The target was a DUF1798 family protein from Bacillales. Its site was a mostly helical surface that mixed aromatic and aliphatic side chains with charged ones, and the binder was a 115-residue nanobody. All structures and outcomes here came from computational prediction, and none was measured in a laboratory.

Target sequence: MTLYQQTTALLEVCEGCLTRFFTMREQAAVPDFFTDVKPFADEWQPQVNDWAQAATAWLADHPQKYMHAVQIESAKEGLNQVIVQSFYKETSKKRFTDTVFAARYTLNSLQKLLEVQ

Starting nanobody: EVQLVESGGGLVQTGDSLRLSCAASGSIDRIFYMAWFRQAPGKQRELVARVFNSGLTNYADFAKVRFTISRDTAKQTVYLQMSSLRPEDTAVYYCAVFTGLHTYWGQGTQVTVSS

Co-folded model of the target and the binder:
């Protein structure tokens, strides 16, 4: 996958996590760790880490005025948290949404930079 | 509430092609992605390919040249076109559908590639 494709896939993951979080709260649902949480986290957390590595390498080769490796590392950490936290209705609504929106902003910003190339 | 029916597996020779299909039925509110996984004897289940609702596709490295994932959204069906099959492609192939809350798995279809 190209970095653009990786970034776009993670934007879709953000939307899926947002939908899940509010669905879990609305339905007062309880996730099953082994059938729901673990398979999703095992699928996507390695891909978040791979994205962060590829994005950091790309920024090293293509210096930007307003995006640097620290933003990528923050988005990586936020995405890894959100992937799990989206299942649990007990997660603070404000903290969860702030984390997703910050990660989404970084992903959108990177996607835009990649489109100009 | 989501049921997956795989078909198209079988015994073939090296170099042959197969097309796997997987039809999803039941109460499906939203599909996040559809995918094919495979599991060879004694190995862990591994991704082959997935297609997101947006049309974005993802391939494992071993698959990206020889295999093509596609879907028919009207029929809620995902396909895996496999070309230039090799003995190492011998596995049970599983369809998977992720709805955001759950991942649903098919029963699997056997693909056996003889030399």
């Amino acid at each position: 996958m190209t970095l653009y494709q990786q970034t776009t896939a993670l934007l879709e993951v953000c939307e899926g996590c947002l939908t899940r979080f509010f669905t879990m709260r609305e339905q007062a649902a309880v996730p099953d760790f082994f059938t729901d949480v673990k398979p999703f986290a095992d699928e996507w957390q390695p891909q978040v880490n791979d994205w962060a590595q590829a994005a950091t390498a790309w920024l090293a080769d293509h210096p930007q005025k307003y995006m640097h490796a620290v933003q990528i590392e923050s988005a990586k950490e936020g995405l890894n948290q959100v992937i799990v936290q989206s299942f649990y209705k007990e997660t603070s609504k404000k903290r969860f949404t702030d984390t997703v929106f910050a990660a989404r902003y970084t992903l959108n910003s990177l996607q835009k930079l990649l489109e100009v190339q | 509430e989501v049921q997956l029916v795989e078909s198209g597996g079988g015994l073939v020779q090296t170099g042959d092609s197969l097309r796997l299909s997987c039809a999803a039925s039941g109460s499906i509110d939203r599909i996040f992605y559809m995918a094919w996984f495979r599991q060879a004897p004694g190995k862990q289940r591994e991704l082959v390919a997935r297609v997101f609702n947006s049309g974005l596709t993802n391939y494992a490295d071993f698959a990206k040249v020889r295999f093509t994932i596609s879907r028919d959204t009207a029929k809620q069906t995902v396909y895996l076109q496999m070309s230039s099959l090799r003995p190492e492609d011998t596995a049970v192939y599983y369809c998977a559908v992720f709805t955001g809350l759950h991942t649903y798995w098919g029963q699997g279809t056997q693909v056996t590639v003889s030399s």

Residues were numbered sequentially along each chain, not by an antibody scheme. Each step made its swaps in the template, the best nanobody up to that point.

## Step 1: Arg50→Ser/Asn58→Tyr

In the binder's CDR2, Arg50 formed a salt bridge with target Glu43 and lay against target Trp44, while Asn58 touched target Met1. The variant was predicted to underperform the template by a wide margin. It had no reliable pose, plausibly because serine was too short and uncharged to replace arginine, although neither swap was isolated.

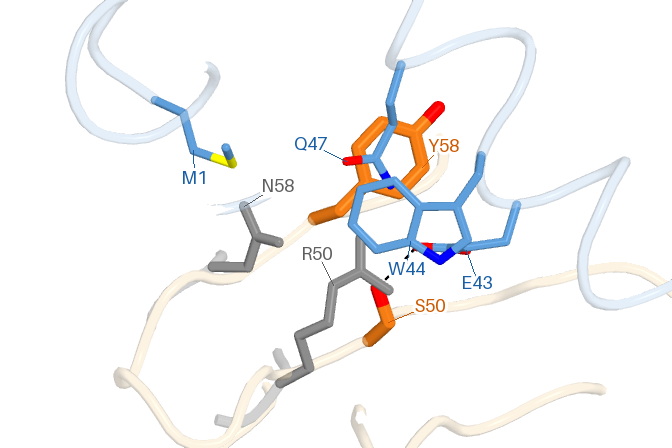
Arg50→Ser/Asn58→Tyr, with old side chains in gray, new ones in orange, and target Met1, Glu43, Trp44 and Gln47 in blue. The close-ups each come from a single predicted structure, whose polar contacts are dashed; the discussion ignores those that don't recur across predictions.

## Step 2: Phe98→Tyr/Leu101→Asp

In CDR3, Phe98 rested on target Phe40, and Leu101 on target Thr23 and Met24. With both swaps, the binder was expected to attach much less firmly. It could not be placed with confidence, perhaps because polar groups suited these largely nonpolar contacts poorly.

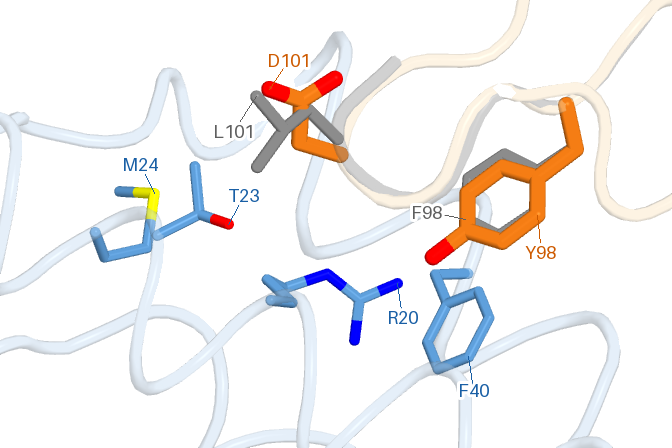
Phe98→Tyr/Leu101→Asp, laid onto the template's pose, with target Arg20, Thr23, Met24 and Phe40.

## Step 3: Phe32→Tyr/Leu56→Gly

Phe32 in CDR1 covered target Glu12, Val13 and Gly16, and Leu56 in CDR2 covered target Thr8 and Ala9. The prediction indicated a worse binder. The pose was uncertain, and either the added hydroxyl or the lost leucine side chain could have been responsible.

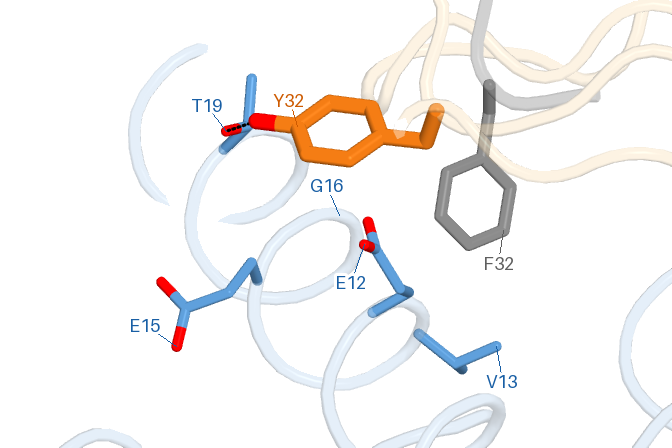
Phe32→Tyr beside target Glu12, Val13, Glu15, Gly16 and Thr19.

## Step 4: Phe32→Tyr/Arg50→Asn

These swaps altered the ring over target Glu12, Val13 and Gly16 and removed the arginine serving target Glu43 and Trp44. They were expected to lower affinity. No dependable pose emerged, possibly because neutral asparagine could not sustain the salt bridge.

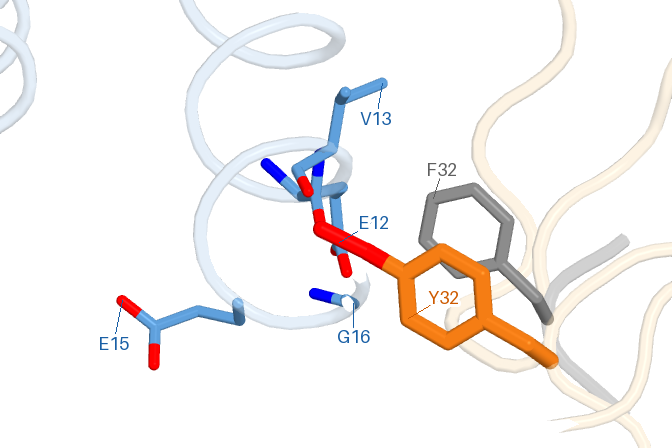
Phe32→Tyr with target Glu12, Val13, Glu15 and Gly16.

## Step 5: Phe52→Val

Phe52 in CDR2 leaned on target Glu12 and Trp44. Valine was predicted to fall far short of the template. The binder had no well-defined placement, suggesting that a small branched side chain could not span the two target residues as the aromatic ring had.

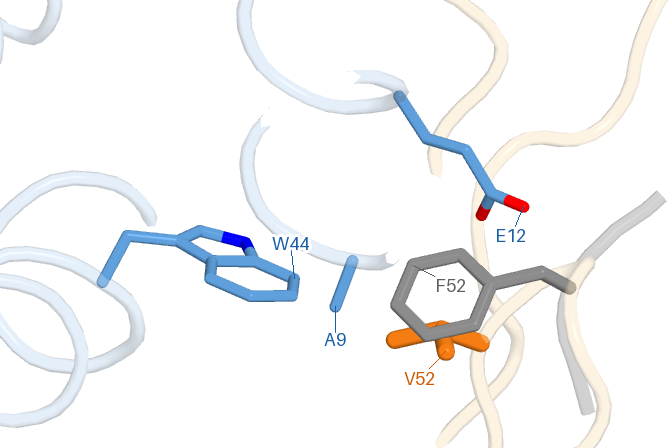
Phe52→Val near target Ala9, Glu12 and Trp44.

## Step 6: Leu56→Gly

The binder's leucine over target Thr8 and Ala9 was now removed alone. The variant was modelled as attaching less firmly. Its pose was unresolved, and glycine probably sacrificed packing while loosening the backbone. This swap could by itself have accounted for step 3.

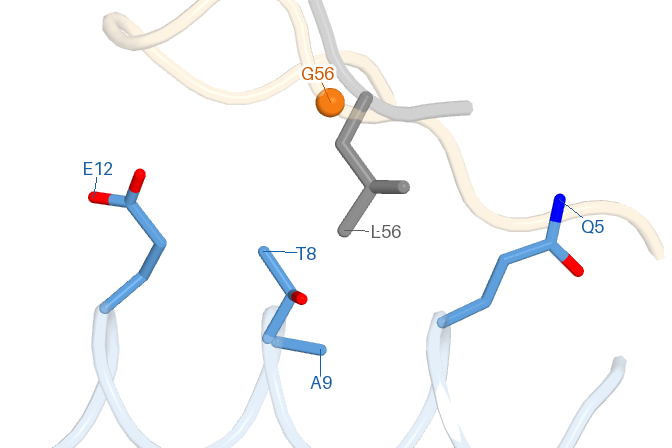
Leu56→Gly near target Gln5, Thr8, Ala9 and Glu12.

## Step 7: Phe32→Tyr

The only change was a hydroxyl on the ring that met target Glu12, Val13 and Gly16. It was computed to be roughly neutral, and the starting template was kept. Tyr32 lay against target Glu15 and Gly16 and hydrogen-bonded to target Thr19, while binder Phe98 also reached target Gly16. Binder His102 lost its hydrogen bond to target Asp36, so gains and losses may have cancelled.

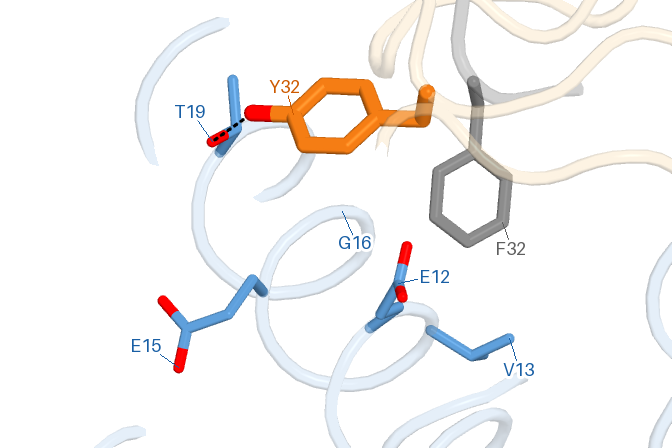
Phe32→Tyr among target Glu12, Val13, Glu15, Gly16 and Thr19.

## Step 8: Phe32→Leu

The same ring, over target Glu12, Val13 and Gly16, gave way to a smaller aliphatic side chain. The swap was expected to raise affinity greatly, and the variant became the template. Leu32 touched target Gly16 and Phe40, and binder Arg30 gained a hydrogen bond to target Thr23. Leucine probably fitted between the target's helices better than either flat ring.

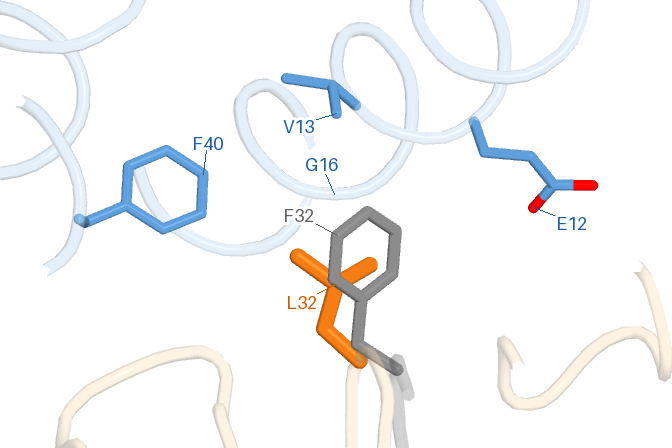
Phe32→Leu with target Glu12, Val13, Gly16 and Phe40.

## Step 9: Asn58→Ile

Binder Asn58 sat against target Met1. Isoleucine was predicted to underperform the template severely. It kept that contact, while binder Arg30 met target Thr19 and binder Leu56 met target Ala9. Framework Asp61 of the binder lost its hydrogen bond to the backbone of target Met1, but the contacts did not clearly explain so large a drop.

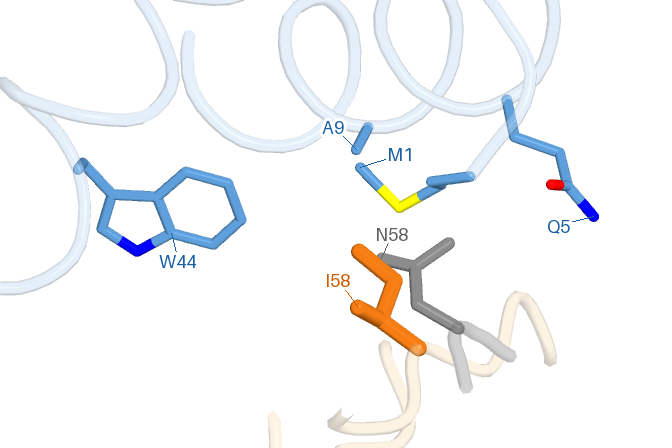
Asn58→Ile near target Met1, Gln5, Ala9 and Trp44.

## Step 10: Arg50→Leu/Tyr59→Phe

In this template, Arg50 engaged target Glu43 and Trp44 and also hydrogen-bonded to target Gln47, while Tyr59 in CDR2 grazed target Met1. The variant was expected to hold the target less firmly. It adopted a different pose, in which Leu50 only brushed target Val84 and Phe59 had no consistent partner. Losing the charge pair may have released the original orientation.

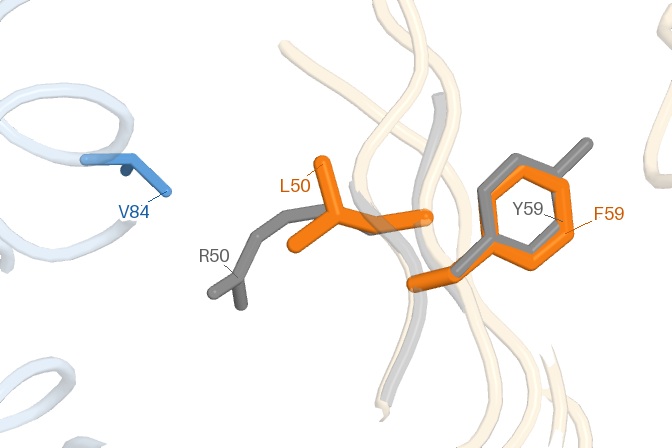
Arg50→Leu/Tyr59→Phe, with the template laid onto the variant's pose and target Val84 drawn.

## Step 11: Phe98→Asn/His102→Asn

In CDR3, Phe98 contacted target Phe40, and His102 both touched and hydrogen-bonded to target Asp36. The modelled result was a worse binder. Asn102 kept the hydrogen bond, but Asn98 scarcely reached target Phe40. Reduced ring packing apparently outweighed new contacts from binder Tyr33 to target Glu43 and from binder Leu56 to target Ala9.

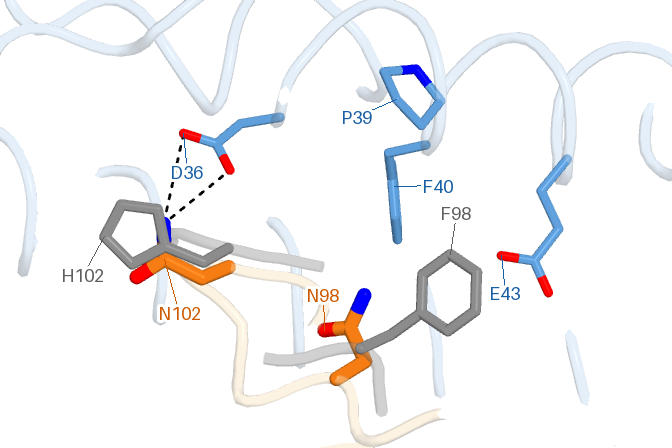
Phe98→Asn/His102→Asn with target Asp36, Pro39, Phe40 and Glu43.

## Step 12: Tyr33→Glu/Arg50→Gln

Tyr33 in CDR1 pressed against target Trp44 and hydrogen-bonded to it, while Arg50 held target Glu43, Trp44 and Gln47. The swaps were expected to reduce affinity sharply. No trustworthy pose was found. Removing a positive charge while adding a negative one near target Glu43 may have turned attraction into repulsion.

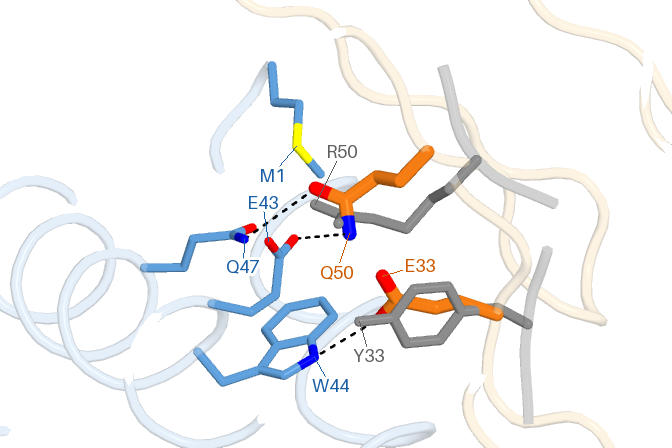
Tyr33→Glu/Arg50→Gln near target Met1, Glu43, Trp44 and Gln47.

## Step 13: Tyr33→Leu/Leu101→Pro

Binder Tyr33 engaged target Trp44, and binder Leu101 covered target Thr23 and Met24. The variant ranked far below the template in the prediction. Its placement was uncertain. Leucine lacked the tyrosine's ring and hydroxyl, and proline could have distorted CDR3, so either might have contributed.

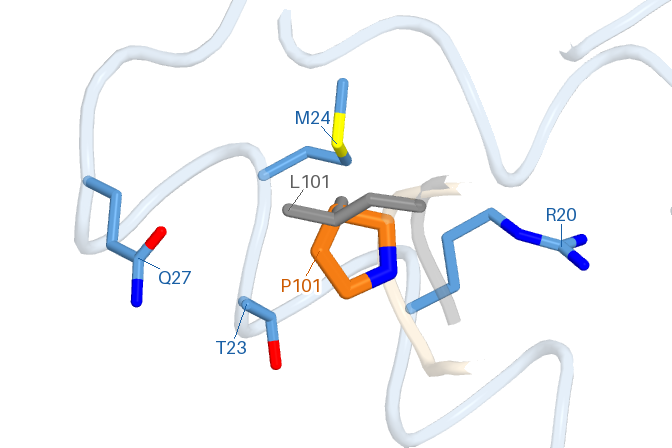
Leu101→Pro beside target Arg20, Thr23, Met24 and Gln27.

## Step 14: Asn58→Ile/Gly100→Leu

Binder Asn58 touched target Met1, and Gly100 in CDR3 made a backbone hydrogen bond to target Arg20. Carrying both swaps, the binder was predicted to attach more firmly, and it became the template.

Ile58 contacted target Met1 and Ala9, while Leu100 kept the backbone bond and added packing against target Thr19 and Arg20. Binder Phe98 reached target Pro39, although target Thr23 lost its hydrogen bond with binder Arg30 and its contact with binder Leu101. Because Asn58→Ile alone had fared poorly in the same template, Leu100 probably supplied the gain, alone or in cooperation with Ile58, by covering surface that glycine left bare.

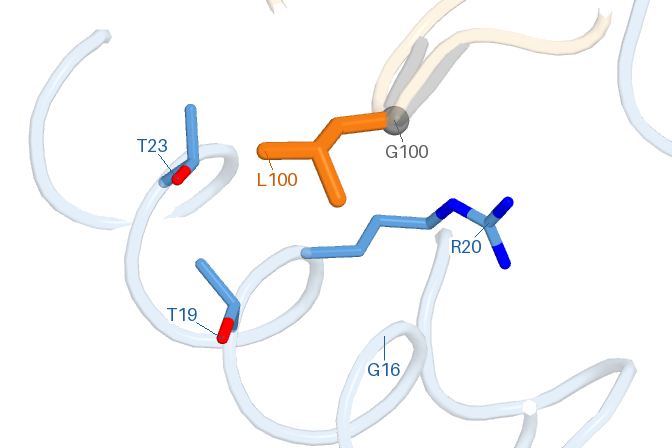
Gly100→Leu with target Gly16, Thr19, Arg20 and Thr23.

## Step 15: Arg50→Gln/Phe52→Val

Binder Arg50 still paired with target Glu43 and touched target Trp44, and binder Phe52 now spanned target Ala9, Glu12, Val13 and Trp44. The computation pointed to a much worse binder. No clear pose resulted, consistent with losing the salt bridge and two of the tryptophan's partners together.

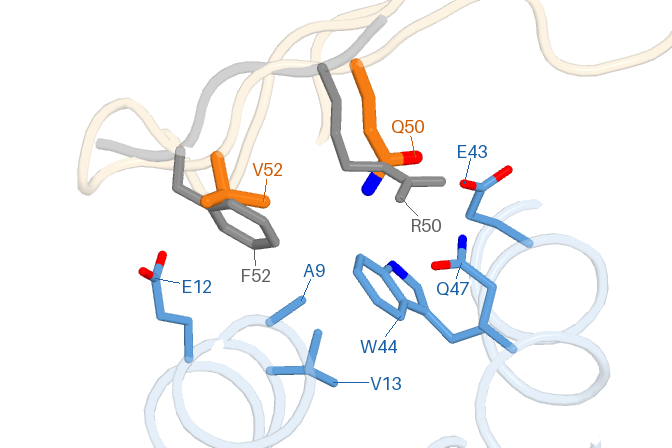
Arg50→Gln/Phe52→Val among target Ala9, Glu12, Val13, Glu43, Trp44 and Gln47.

## Step 16: Tyr33→Phe/Arg50→Gly

Both original binder residues rested on target Trp44, with Tyr33 hydrogen-bonding to it and Arg50 bridging to target Glu43. The swaps were expected to lower affinity substantially. The pose was unreliable, suggesting that a ring at binder position 33 was insufficient once the hydroxyl and the arginine were both gone.

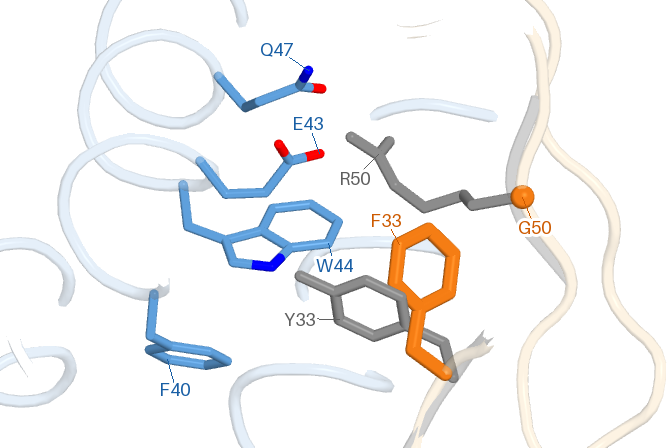
Tyr33→Phe/Arg50→Gly, laid onto the template's pose, with target Phe40, Glu43, Trp44 and Gln47.

## Step 17: Phe52→Trp/Leu101→Gln

Binder Phe52 nestled among target Ala9, Glu12, Val13 and Trp44, and binder Leu101 touched target Met24. The variant was predicted to trail the template by a large margin. Trp52 kept those partners except target Ala9, and Gln101 still met target Met24. Binder Arg30 regained its bond to target Thr23, while binder Phe98 lost target Pro39. These modest shifts explained little, though tryptophan may have been too bulky or glutamine too polar.

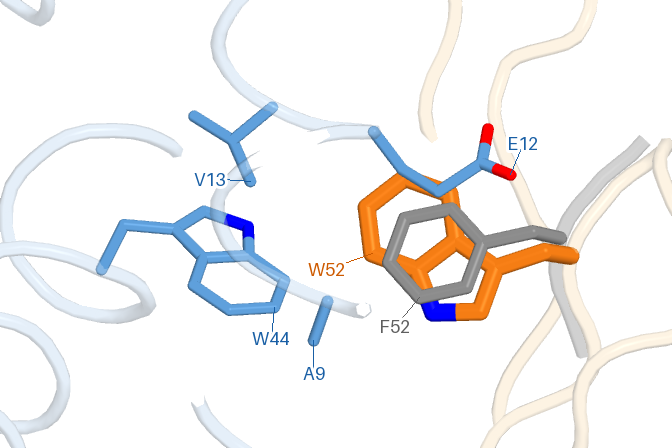
Phe52→Trp with target Ala9, Glu12, Val13 and Trp44.

## Step 18: Phe52→Val/His102→Val

Valines replaced the ring contacting target Ala9, Glu12, Val13 and Trp44 and the histidine bonded to target Asp36. The binder was expected to attach far less firmly. It could not be positioned reliably, as with Phe52→Val alone, and losing the histidine's hydrogen-bonding side chain may have added to the cost.

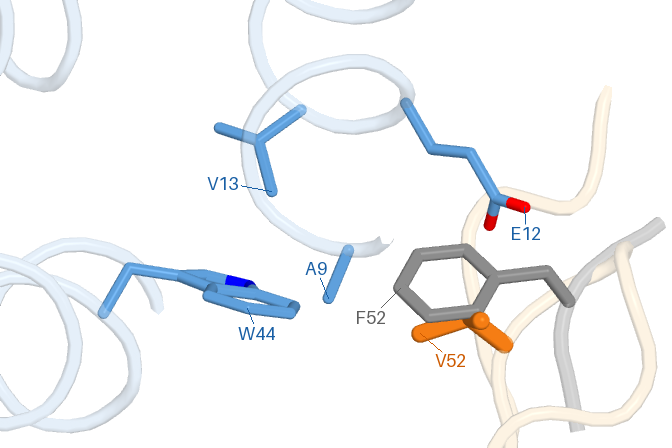
Phe52→Val beside target Ala9, Glu12, Val13 and Trp44.

## Step 19: Ile28→Leu/Leu56→Val

Ile28 in CDR1 had no persistent target contact, whereas binder Leu56 lay on target Thr8 and Ala9. The prediction indicated a better binder, and both swaps entered the template. Leu28 likewise had no regular partner, and Val56 settled against target Glu12. Binder Phe98 and His102 lost packing against target Pro39 and Asp36, respectively. Compact valine may have suited this helix face, but the swaps were not separated and the contacts did not clearly explain the gain.

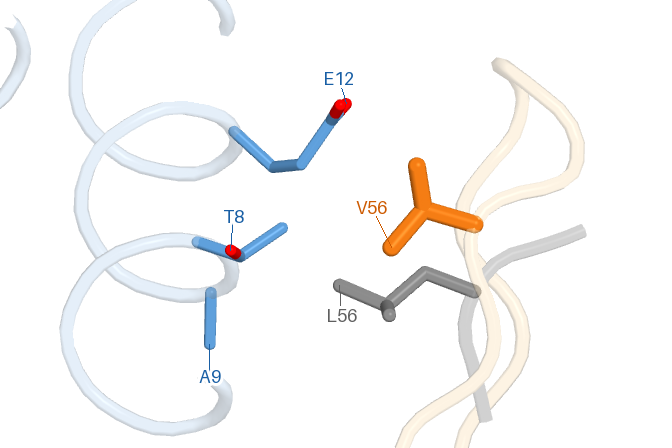
Leu56→Val near target Thr8, Ala9 and Glu12.

## The resulting design

The best design came from step 19 and carried Ile28→Leu/Phe32→Leu/Leu56→Val/Asn58→Ile/Gly100→Leu. It was predicted to be far better than the starting nanobody, with a confidently modelled interface.

Final nanobody: EVQLVESGGGLVQTGDSLRLSCAASGSLDRILYMAWFRQAPGKQRELVARVFNSGVTIYADFAKVRFTISRDTAKQTVYLQMSSLRPEDTAVYYCAVFTLLHTYWGQGTQVTVSS

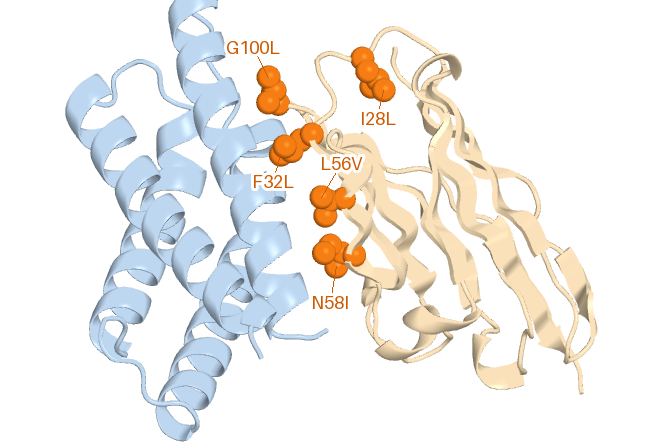
The final complex, with the target in pale blue, the binder in pale orange and the side chains changed from the start as orange spheres.

## What the predictions favored

The predictions favored a core of binder Tyr33, Arg50 and Phe52 around target Trp44. These supplied, respectively, a hydrogen-bonding aromatic ring, a long positive side chain for target Glu43, and a phenyl ring reaching target Ala9, Glu12 and Val13. Every variant that altered this core fared worse, although only Phe52 was changed alone.

Around the core, the predictions favored aliphatic binder residues: leucine at 32 against target Phe40, valine at 56 against target Glu12, and leucine at 100 over target Thr19 and Arg20. Isoleucine at 58 was favored only alongside Leu100. In CDR3, the best design retained aromatic Phe98 on target Phe40 and Glu43, and nonpolar Leu101 among target Met24, Pro31, Asp36 and Phe87. Binder Ser54 and His102 provided hydrogen bonds to target Glu12 and Asp36, respectively.

The binder changes to avoid, according to the predictions, were valine at 52, glycine at 56 and isoleucine at 58 on its own. Paired swaps also argued, less directly, against removing the charge at 50, replacing Tyr33, enlarging Phe52, making positions 98 or 101 more polar, or placing proline at 101.